# Side-chain replacements in a nanobody directed at an archease domain

The target is an archease domain-containing protein.

Target sequence: MPYWLREHTADVAVEAEAQTLDGVFAAVADGLASTMCDSIPETGGDRFQLSVEAESREALLFDYLDQLIYERDVRSVLPVENDATVTEDGDRWAVDASARGIPFDDVEAREIKAVTYSDLALEETADGWRAYVVFDV

Starting nanobody, numbered sequentially along the chain: QLQLVESGGGLVQAGGSLRLSCTASGSAINMGWFRQGPGKEREFVAVIRIFDGPTYYVDSVKGRFTISRDNAKNTLYLQMNSLKSEDTAVYYCAAMTFSNNKFRRYWGKGTRVTVSS

All structures and effects described here come from computational prediction, and none has been confirmed by experiment.

## The binder's CDR3 and CDR1 loops

For binding to the target, serine in place of the binder's Arg105 is predicted to be detrimental. In the parent sequence, this CDR3 arginine hydrogen-bonds to the backbone of Asp73 in a target helix and to Ser76 in the loop beyond it. The candidate cannot be placed reliably on the target, possibly because serine is too short to reach these partners.

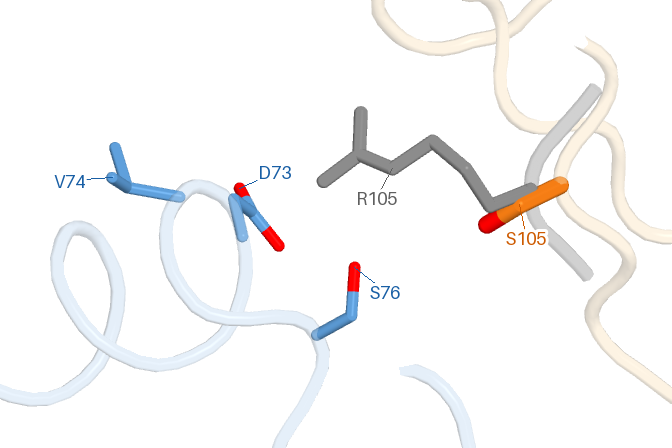
Serine (orange) in place of Arg105 (gray), laid onto the parent's pose, with target residues Asp73, Val74 and Ser76 in blue. Here and below, any dashes link polar atoms that lie close in one sampled model; the text goes by what most predictions agree on, which may be fewer bonds.

For this binder, methionine in place of Phe103 is expected to hinder binding. The parent's CDR3 phenylalanine rests against Arg72, Phe104 and Ala109 of the target, whereas the candidate has no dependable binding geometry. Since methionine is also nonpolar, hydrophobic character alone seems insufficient here.

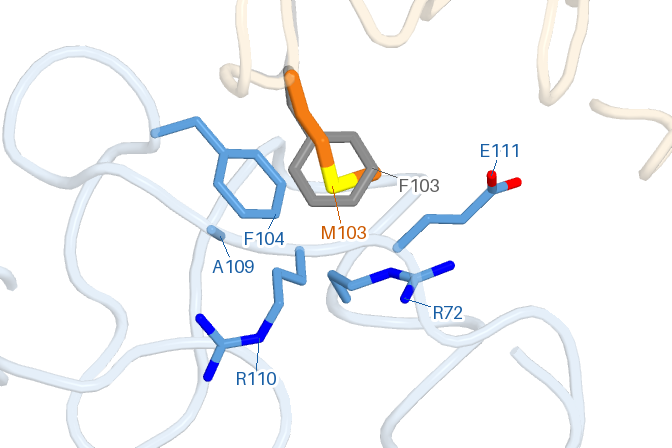
Methionine in place of Phe103, with target residues Arg72, Phe104 and Ala109.

Carrying glycine in place of Arg105, the modelled complex appears less stable than that of the parent sequence. No side chain remains to bond with the target's Asp73 and Ser76, and the binder's position becomes uncertain. Glycine may also loosen the base of CDR3, although the serine result suggests that losing the arginine is explanation enough.

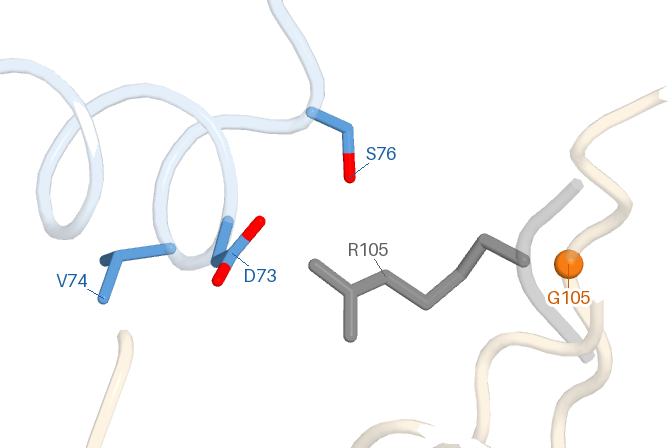
Glycine in place of Arg105, superimposed on the parent's pose beside target residues Asp73, Val74 and Ser76.

The binder next receives methionine in place of Lys102, and the predicted outcome is a decline in binding. This CDR3 lysine lies against the target's Val107 and donates hydrogen bonds to the backbone of Asp105 and Val107. Methionine keeps a similar length but lacks the amino group, which may be why no well-defined complex emerges.

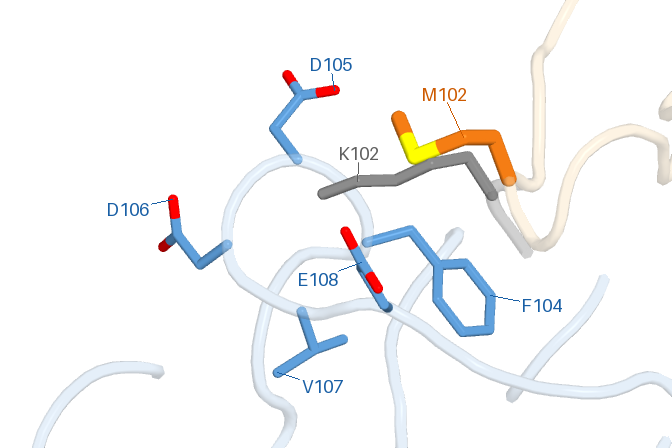
Methionine in place of Lys102, with the target segment from Phe104 to Glu108.

Tyrosine in place of Ile29 is computed to be detrimental to binding. The isoleucine, in CDR1, only grazes the target's Glu111, so little direct contact is at stake. A bulky ring might crowd the interface or disturb the loop, but the candidate's placement is too uncertain to show either.

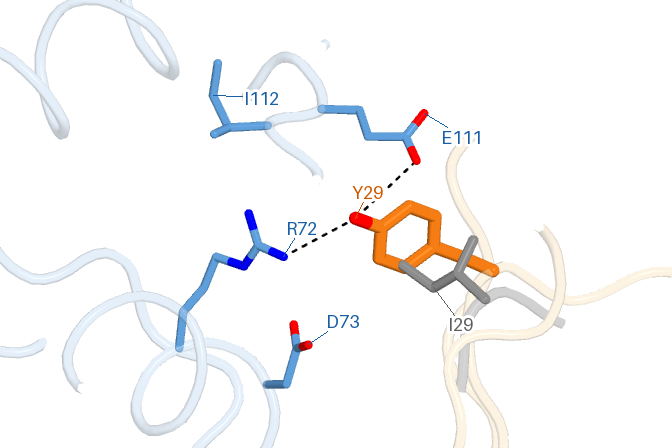
Tyrosine in place of Ile29, with target residues Arg72, Asp73 and Glu111.

For this binder, leucine in place of Phe98 is predicted to be roughly binding-neutral. Both side chains extend from CDR3 to lie along Ala109, Arg110 and Glu111 in a target loop. This patch apparently accepts a sizeable nonpolar group with or without an aromatic ring. With no clear gain, the parent sequence retains phenylalanine.

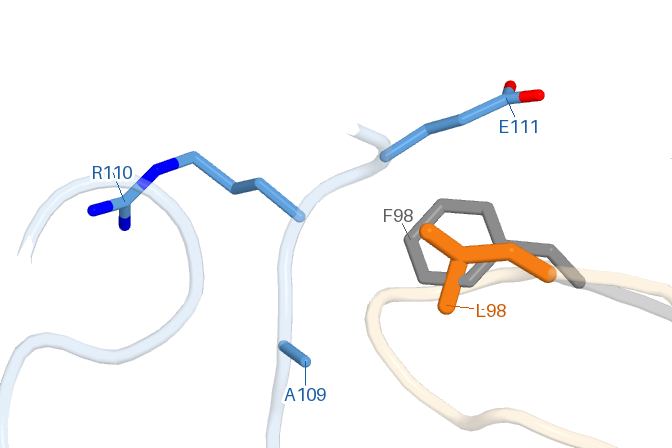
Leucine in place of Phe98, with target residues Ala109, Arg110 and Glu111.

With tryptophan in place of Phe103, the predicted complex appears less stable than that of the parent sequence. The packing against the target's Arg72, Phe104 and Ala109 gives way to a poorly determined arrangement. Aromatic character is preserved, so the larger size or different shape of the indole is the likelier difficulty.

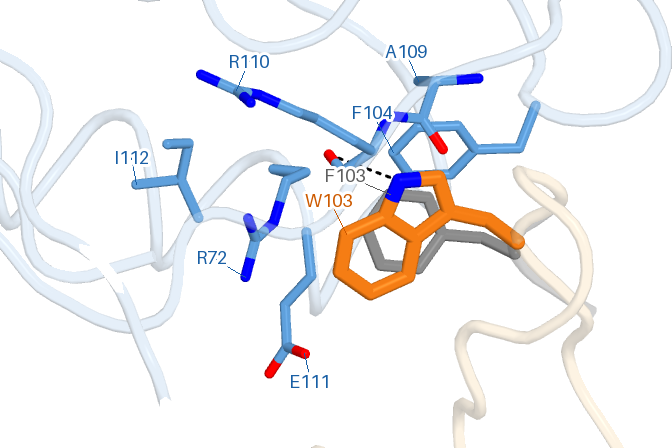
Tryptophan in place of Phe103, with target residues Arg72, Phe104 and Ala109 to Ile112.

## CDR2 and CDR3 along the target's strand and helix

The binder is given aspartate in place of Phe51, and its predicted binding declines. The CDR2 phenylalanine leans on Lys113 in a target strand. Although aspartate could in principle pair with that lysine, the candidate finds no convincing position. A lysine also presents a long hydrocarbon stem, and covering it may matter more here than matching its charge.

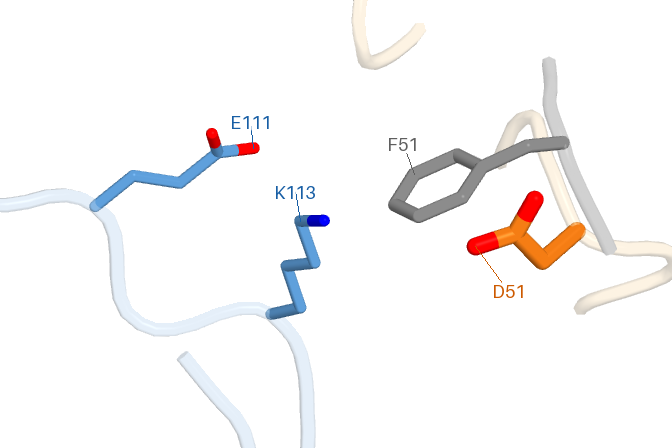
Aspartate in place of Phe51, with target residues Glu111 and Lys113.

For binding to the target, glycine in place of Phe51 is predicted to be detrimental. The ring that covers the target's Lys113 is removed, and the docking is again unresolved. Because glycine introduces no charge, the loss of nonpolar surface is the simplest reading of both replacements at this position.

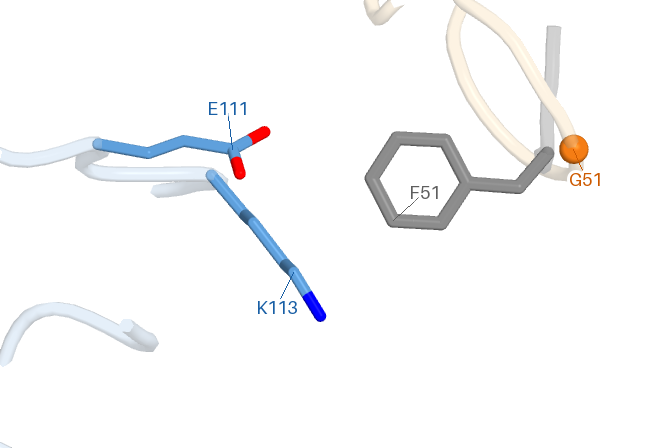
Glycine in place of Phe51, with target residues Glu111 and Lys113.

In this nanobody, valine in place of Tyr56 is expected to hinder binding. The tyrosine, at the far edge of CDR2, contacts Tyr70 on the target helix. A short, branched valine probably cannot reproduce this meeting of aromatic side chains, though the candidate gives no trustworthy structure in which to check.

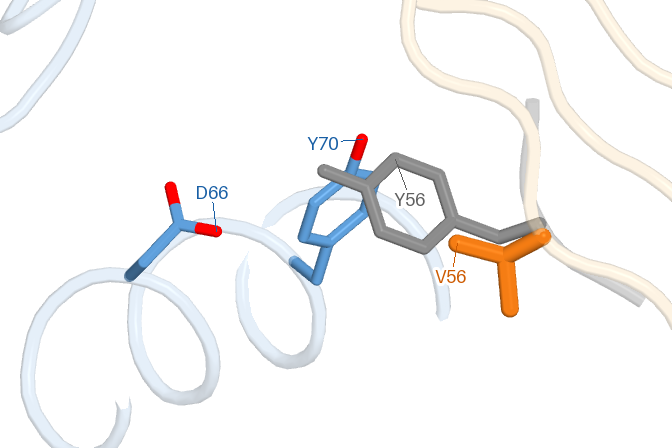
Valine in place of Tyr56, with target residues Asp66 and Tyr70.

Carrying histidine in place of Arg105, the modelled complex appears less stable than the parent's. No reliable arrangement succeeds the hydrogen bonds from CDR3 to the target's Asp73 and Ser76. Histidine can donate a hydrogen bond but is shorter and mostly uncharged. Together with serine and glycine, it points to a need for arginine's reach, its charge or both.

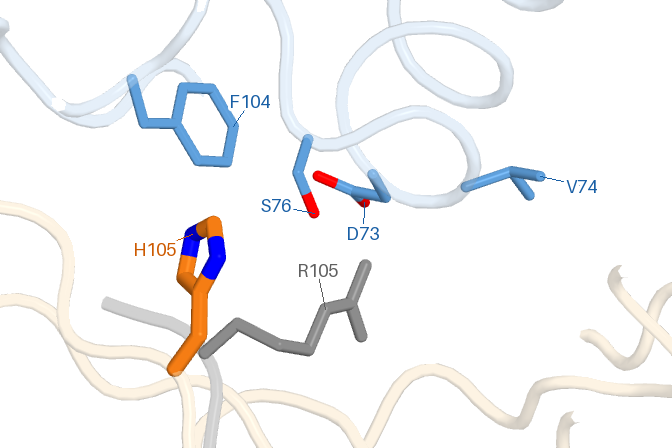
Histidine in place of Arg105, overlaid on the parent's pose with target residues Asp73, Val74, Ser76 and Phe104.

A further candidate has glycine in place of Phe103, and the computed outcome is a decline in binding. The ring that meets the target's Arg72, Phe104 and Ala109 is absent, and the binder has no settled orientation. Given the methionine and tryptophan results, the site seems to select for the particular shape of a phenyl ring.

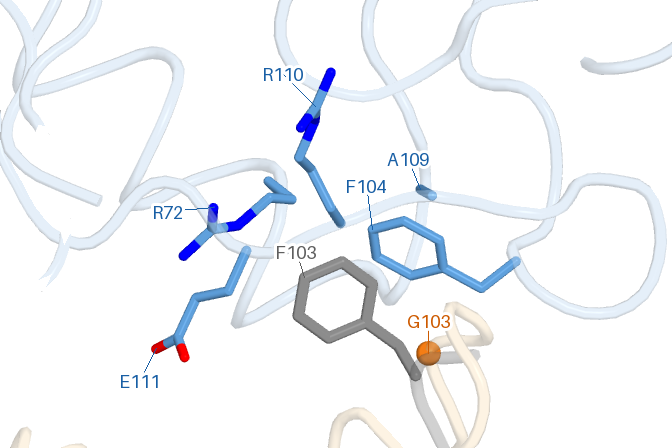
Glycine in place of Phe103, with target residues Arg72, Phe104 and Ala109.

Aspartate in place of Arg49 is predicted to be detrimental to binding. This CDR2 arginine only brushes the target's Ile69 and Lys113, so its contacts do not explain why the candidate lacks a credible fit. One possibility is electrostatic, since the reversed charge would face a target helix that carries Asp66 and Asp73.

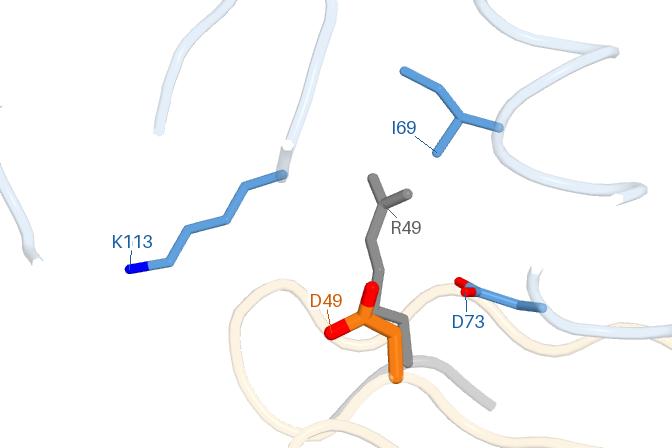
Aspartate in place of Arg49, with target residues Ile69, Asp73 and Lys113.

For this binder, arginine in place of Pro54 is predicted to help binding. The CDR2 proline makes no consistent contact with the target, whereas arginine forms a salt bridge with Asp66 on the target helix. A long, positive side chain plausibly suits this acidic surface, although removing proline may also alter the loop's backbone. This candidate becomes the parent sequence.

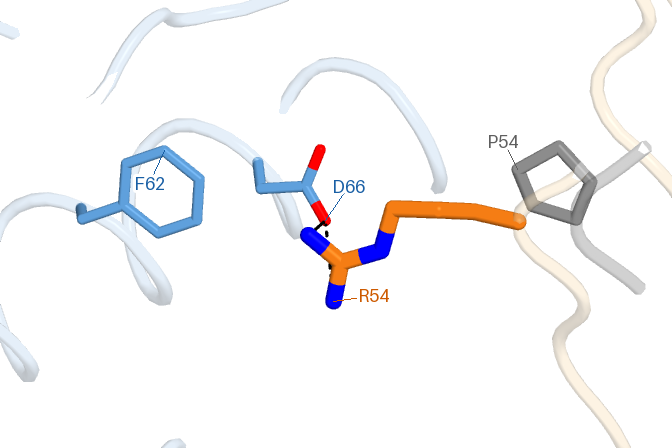
Arginine in place of Pro54, with target residues Phe62 and Asp66.

## The surface around target residues Arg72, Asp73 and Glu111

Carrying tryptophan in place of Phe103, now alongside Arg54, the modelled complex appears less stable than that of the parent sequence. Tryptophan keeps the packing against the target's Arg72, Phe104 and Ala109, reaches Glu111 and hydrogen-bonds to the Ala109 backbone. However, the binder's Asn101 loses its backbone-to-backbone bond with Ala109, and its Lys102 loses the bonds to the target backbone at Asp105 and Val107. The larger ring seems to gain contacts at the expense of its CDR3 neighbours, and phenylalanine is retained.

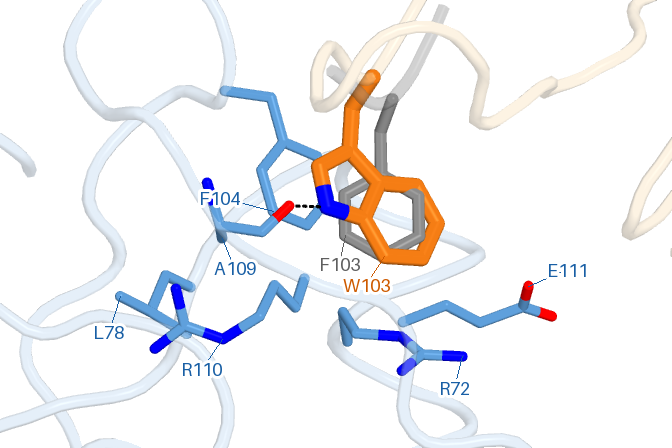
Tryptophan in place of Phe103, with target residues Arg72, Phe104, Ala109 and Glu111.

The binder then receives serine in place of Asn30, and the predicted outcome is an improvement in binding. Either CDR1 residue touches and hydrogen-bonds to the target's Asp73, so the local contacts do not account for the difference. Elsewhere, the binder's Met96 comes to rest against the target's Ser76, which suggests that the shorter side chain permits a closer fit. Ser30 joins Arg54 in the parent sequence.

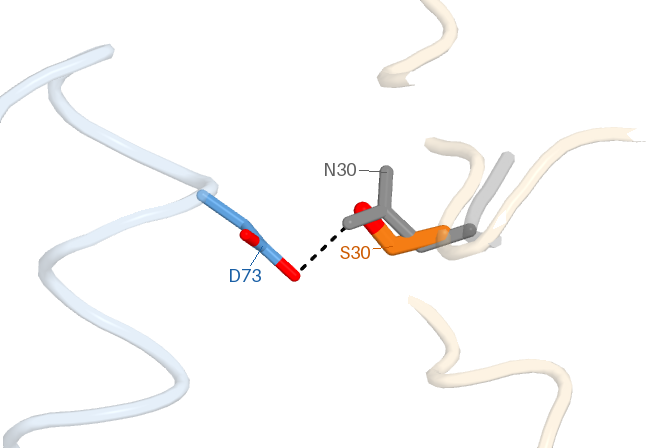
Serine in place of Asn30, with target residue Asp73.

For binding to the target, lysine in place of Ile29 is predicted to be strongly detrimental. Where isoleucine only skims the target's Arg72, Asp73 and Glu111, lysine lies against Glu111 and forms a salt bridge with it. At the same time, the binder's Ser30 loses its hydrogen bond to Asp73 and its Met96 parts from the target's Ser76. Accommodating the long side chain may shift CDR1, at a cost that the new charge pair does not repay. The replacement is not kept.

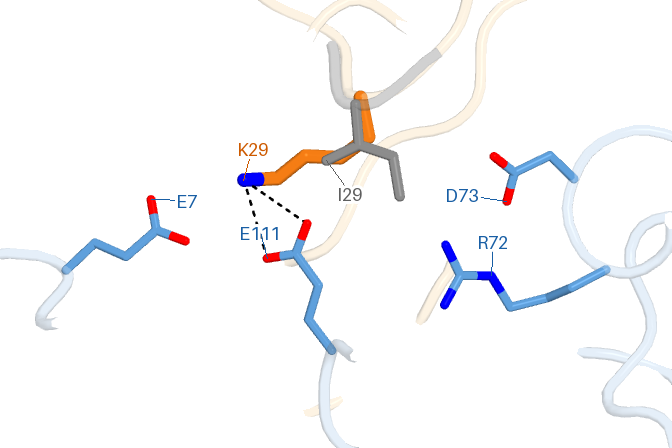
Lysine in place of Ile29, with target residues Glu7, Arg72, Asp73 and Glu111.

For this binder, serine in place of Ile29 is expected to help binding. The glancing contacts of isoleucine give way to a hydrogen bond with the target's Glu111. The binder's Arg49 also gains a bond to the target backbone at Lys113, and its Phe98 extends onto the target's Arg72 and Phe104. In exchange, the binder's Met96 leaves the target's Ser76 and Phe104, and its Lys102 releases the backbone of Asp105. Set beside tyrosine and lysine, serine suggests that a small polar group can engage Glu111 without crowding the site. This replacement is carried forward.

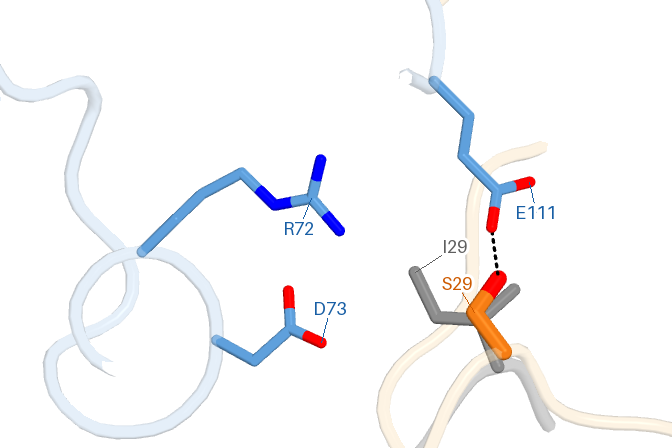
Serine in place of Ile29, with target residues Arg72, Asp73 and Glu111.

## The interface as a whole

The highest-ranked candidate combines Ser29, Ser30 and Arg54. Its predicted binding is far better than that of the starting nanobody, and its interface is modelled with confidence.

Final sequence: QLQLVESGGGLVQAGGSLRLSCTASGSASSMGWFRQGPGKEREFVAVIRIFDGRTYYVDSVKGRFTISRDNAKNTLYLQMNSLKSEDTAVYYCAAMTFSNNKFRRYWGKGTRVTVSS

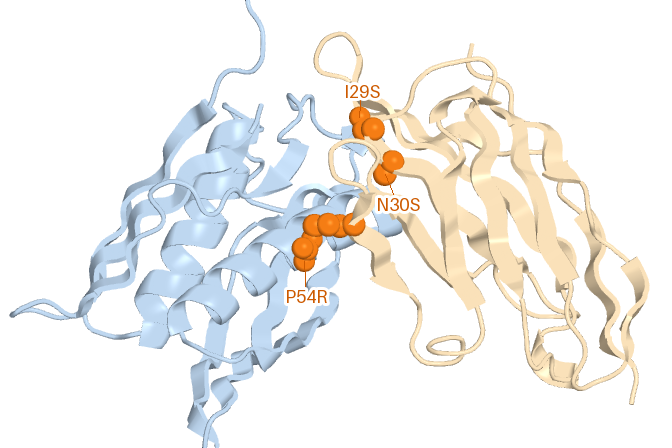
The whole final complex, with the target in pale blue, the binder in pale orange and the side chains of Ser29, Ser30 and Arg54 as orange spheres.

Along the target helix from Asp66 to Val74, the predictions favor positive charge beside aromatic and nonpolar packing. The binder's Arg49 and Arg54 both form salt bridges with Asp66. They also surround the target's Tyr70 together with the binder's Val47 and Tyr56, while the binder backbone at Arg54 and Thr55 hydrogen-bonds to that tyrosine. Tyr56 additionally bonds to the target's Gln67, and the binder's Phe44 and Val47 cover the target's Val74, although neither of the latter positions is tested by replacement. On the target's strands, the preference is for a broad nonpolar side chain at binder position 51, where phenylalanine meets Lys113, Ala114 and Asp136.

In CDR3, the predictions favor phenylalanine at 103, which in the final complex lies against the target's Asp73, Ser76 and Phe104, and arginine at 105, which now bonds to the target's Ser76 and the backbone of Val74. Position 98 accepts phenylalanine or leucine against the target loop from Ala109 to Glu111, at least in the starting sequence, and the binder's Asn101 holds that loop through its backbone. Lysine is preferred to methionine at 102 in the starting sequence, though it is not among the main contacts of the final complex. In CDR1, the favored side chains are small and polar, with Ser29 bonding to the target's Glu111 and Ser30 to its Asp73.

The predictions disfavor long or bulky residues at binder position 29, aspartate at 49 or 51, shortened side chains at 51, 56 or 105, and every tested departure from phenylalanine at 103. Overall, they favor a binder that offers arginines to the acidic helix, keeps its aromatic packing and uses compact hydrogen-bonding groups in CDR1, with each new contact weighed against those it displaces.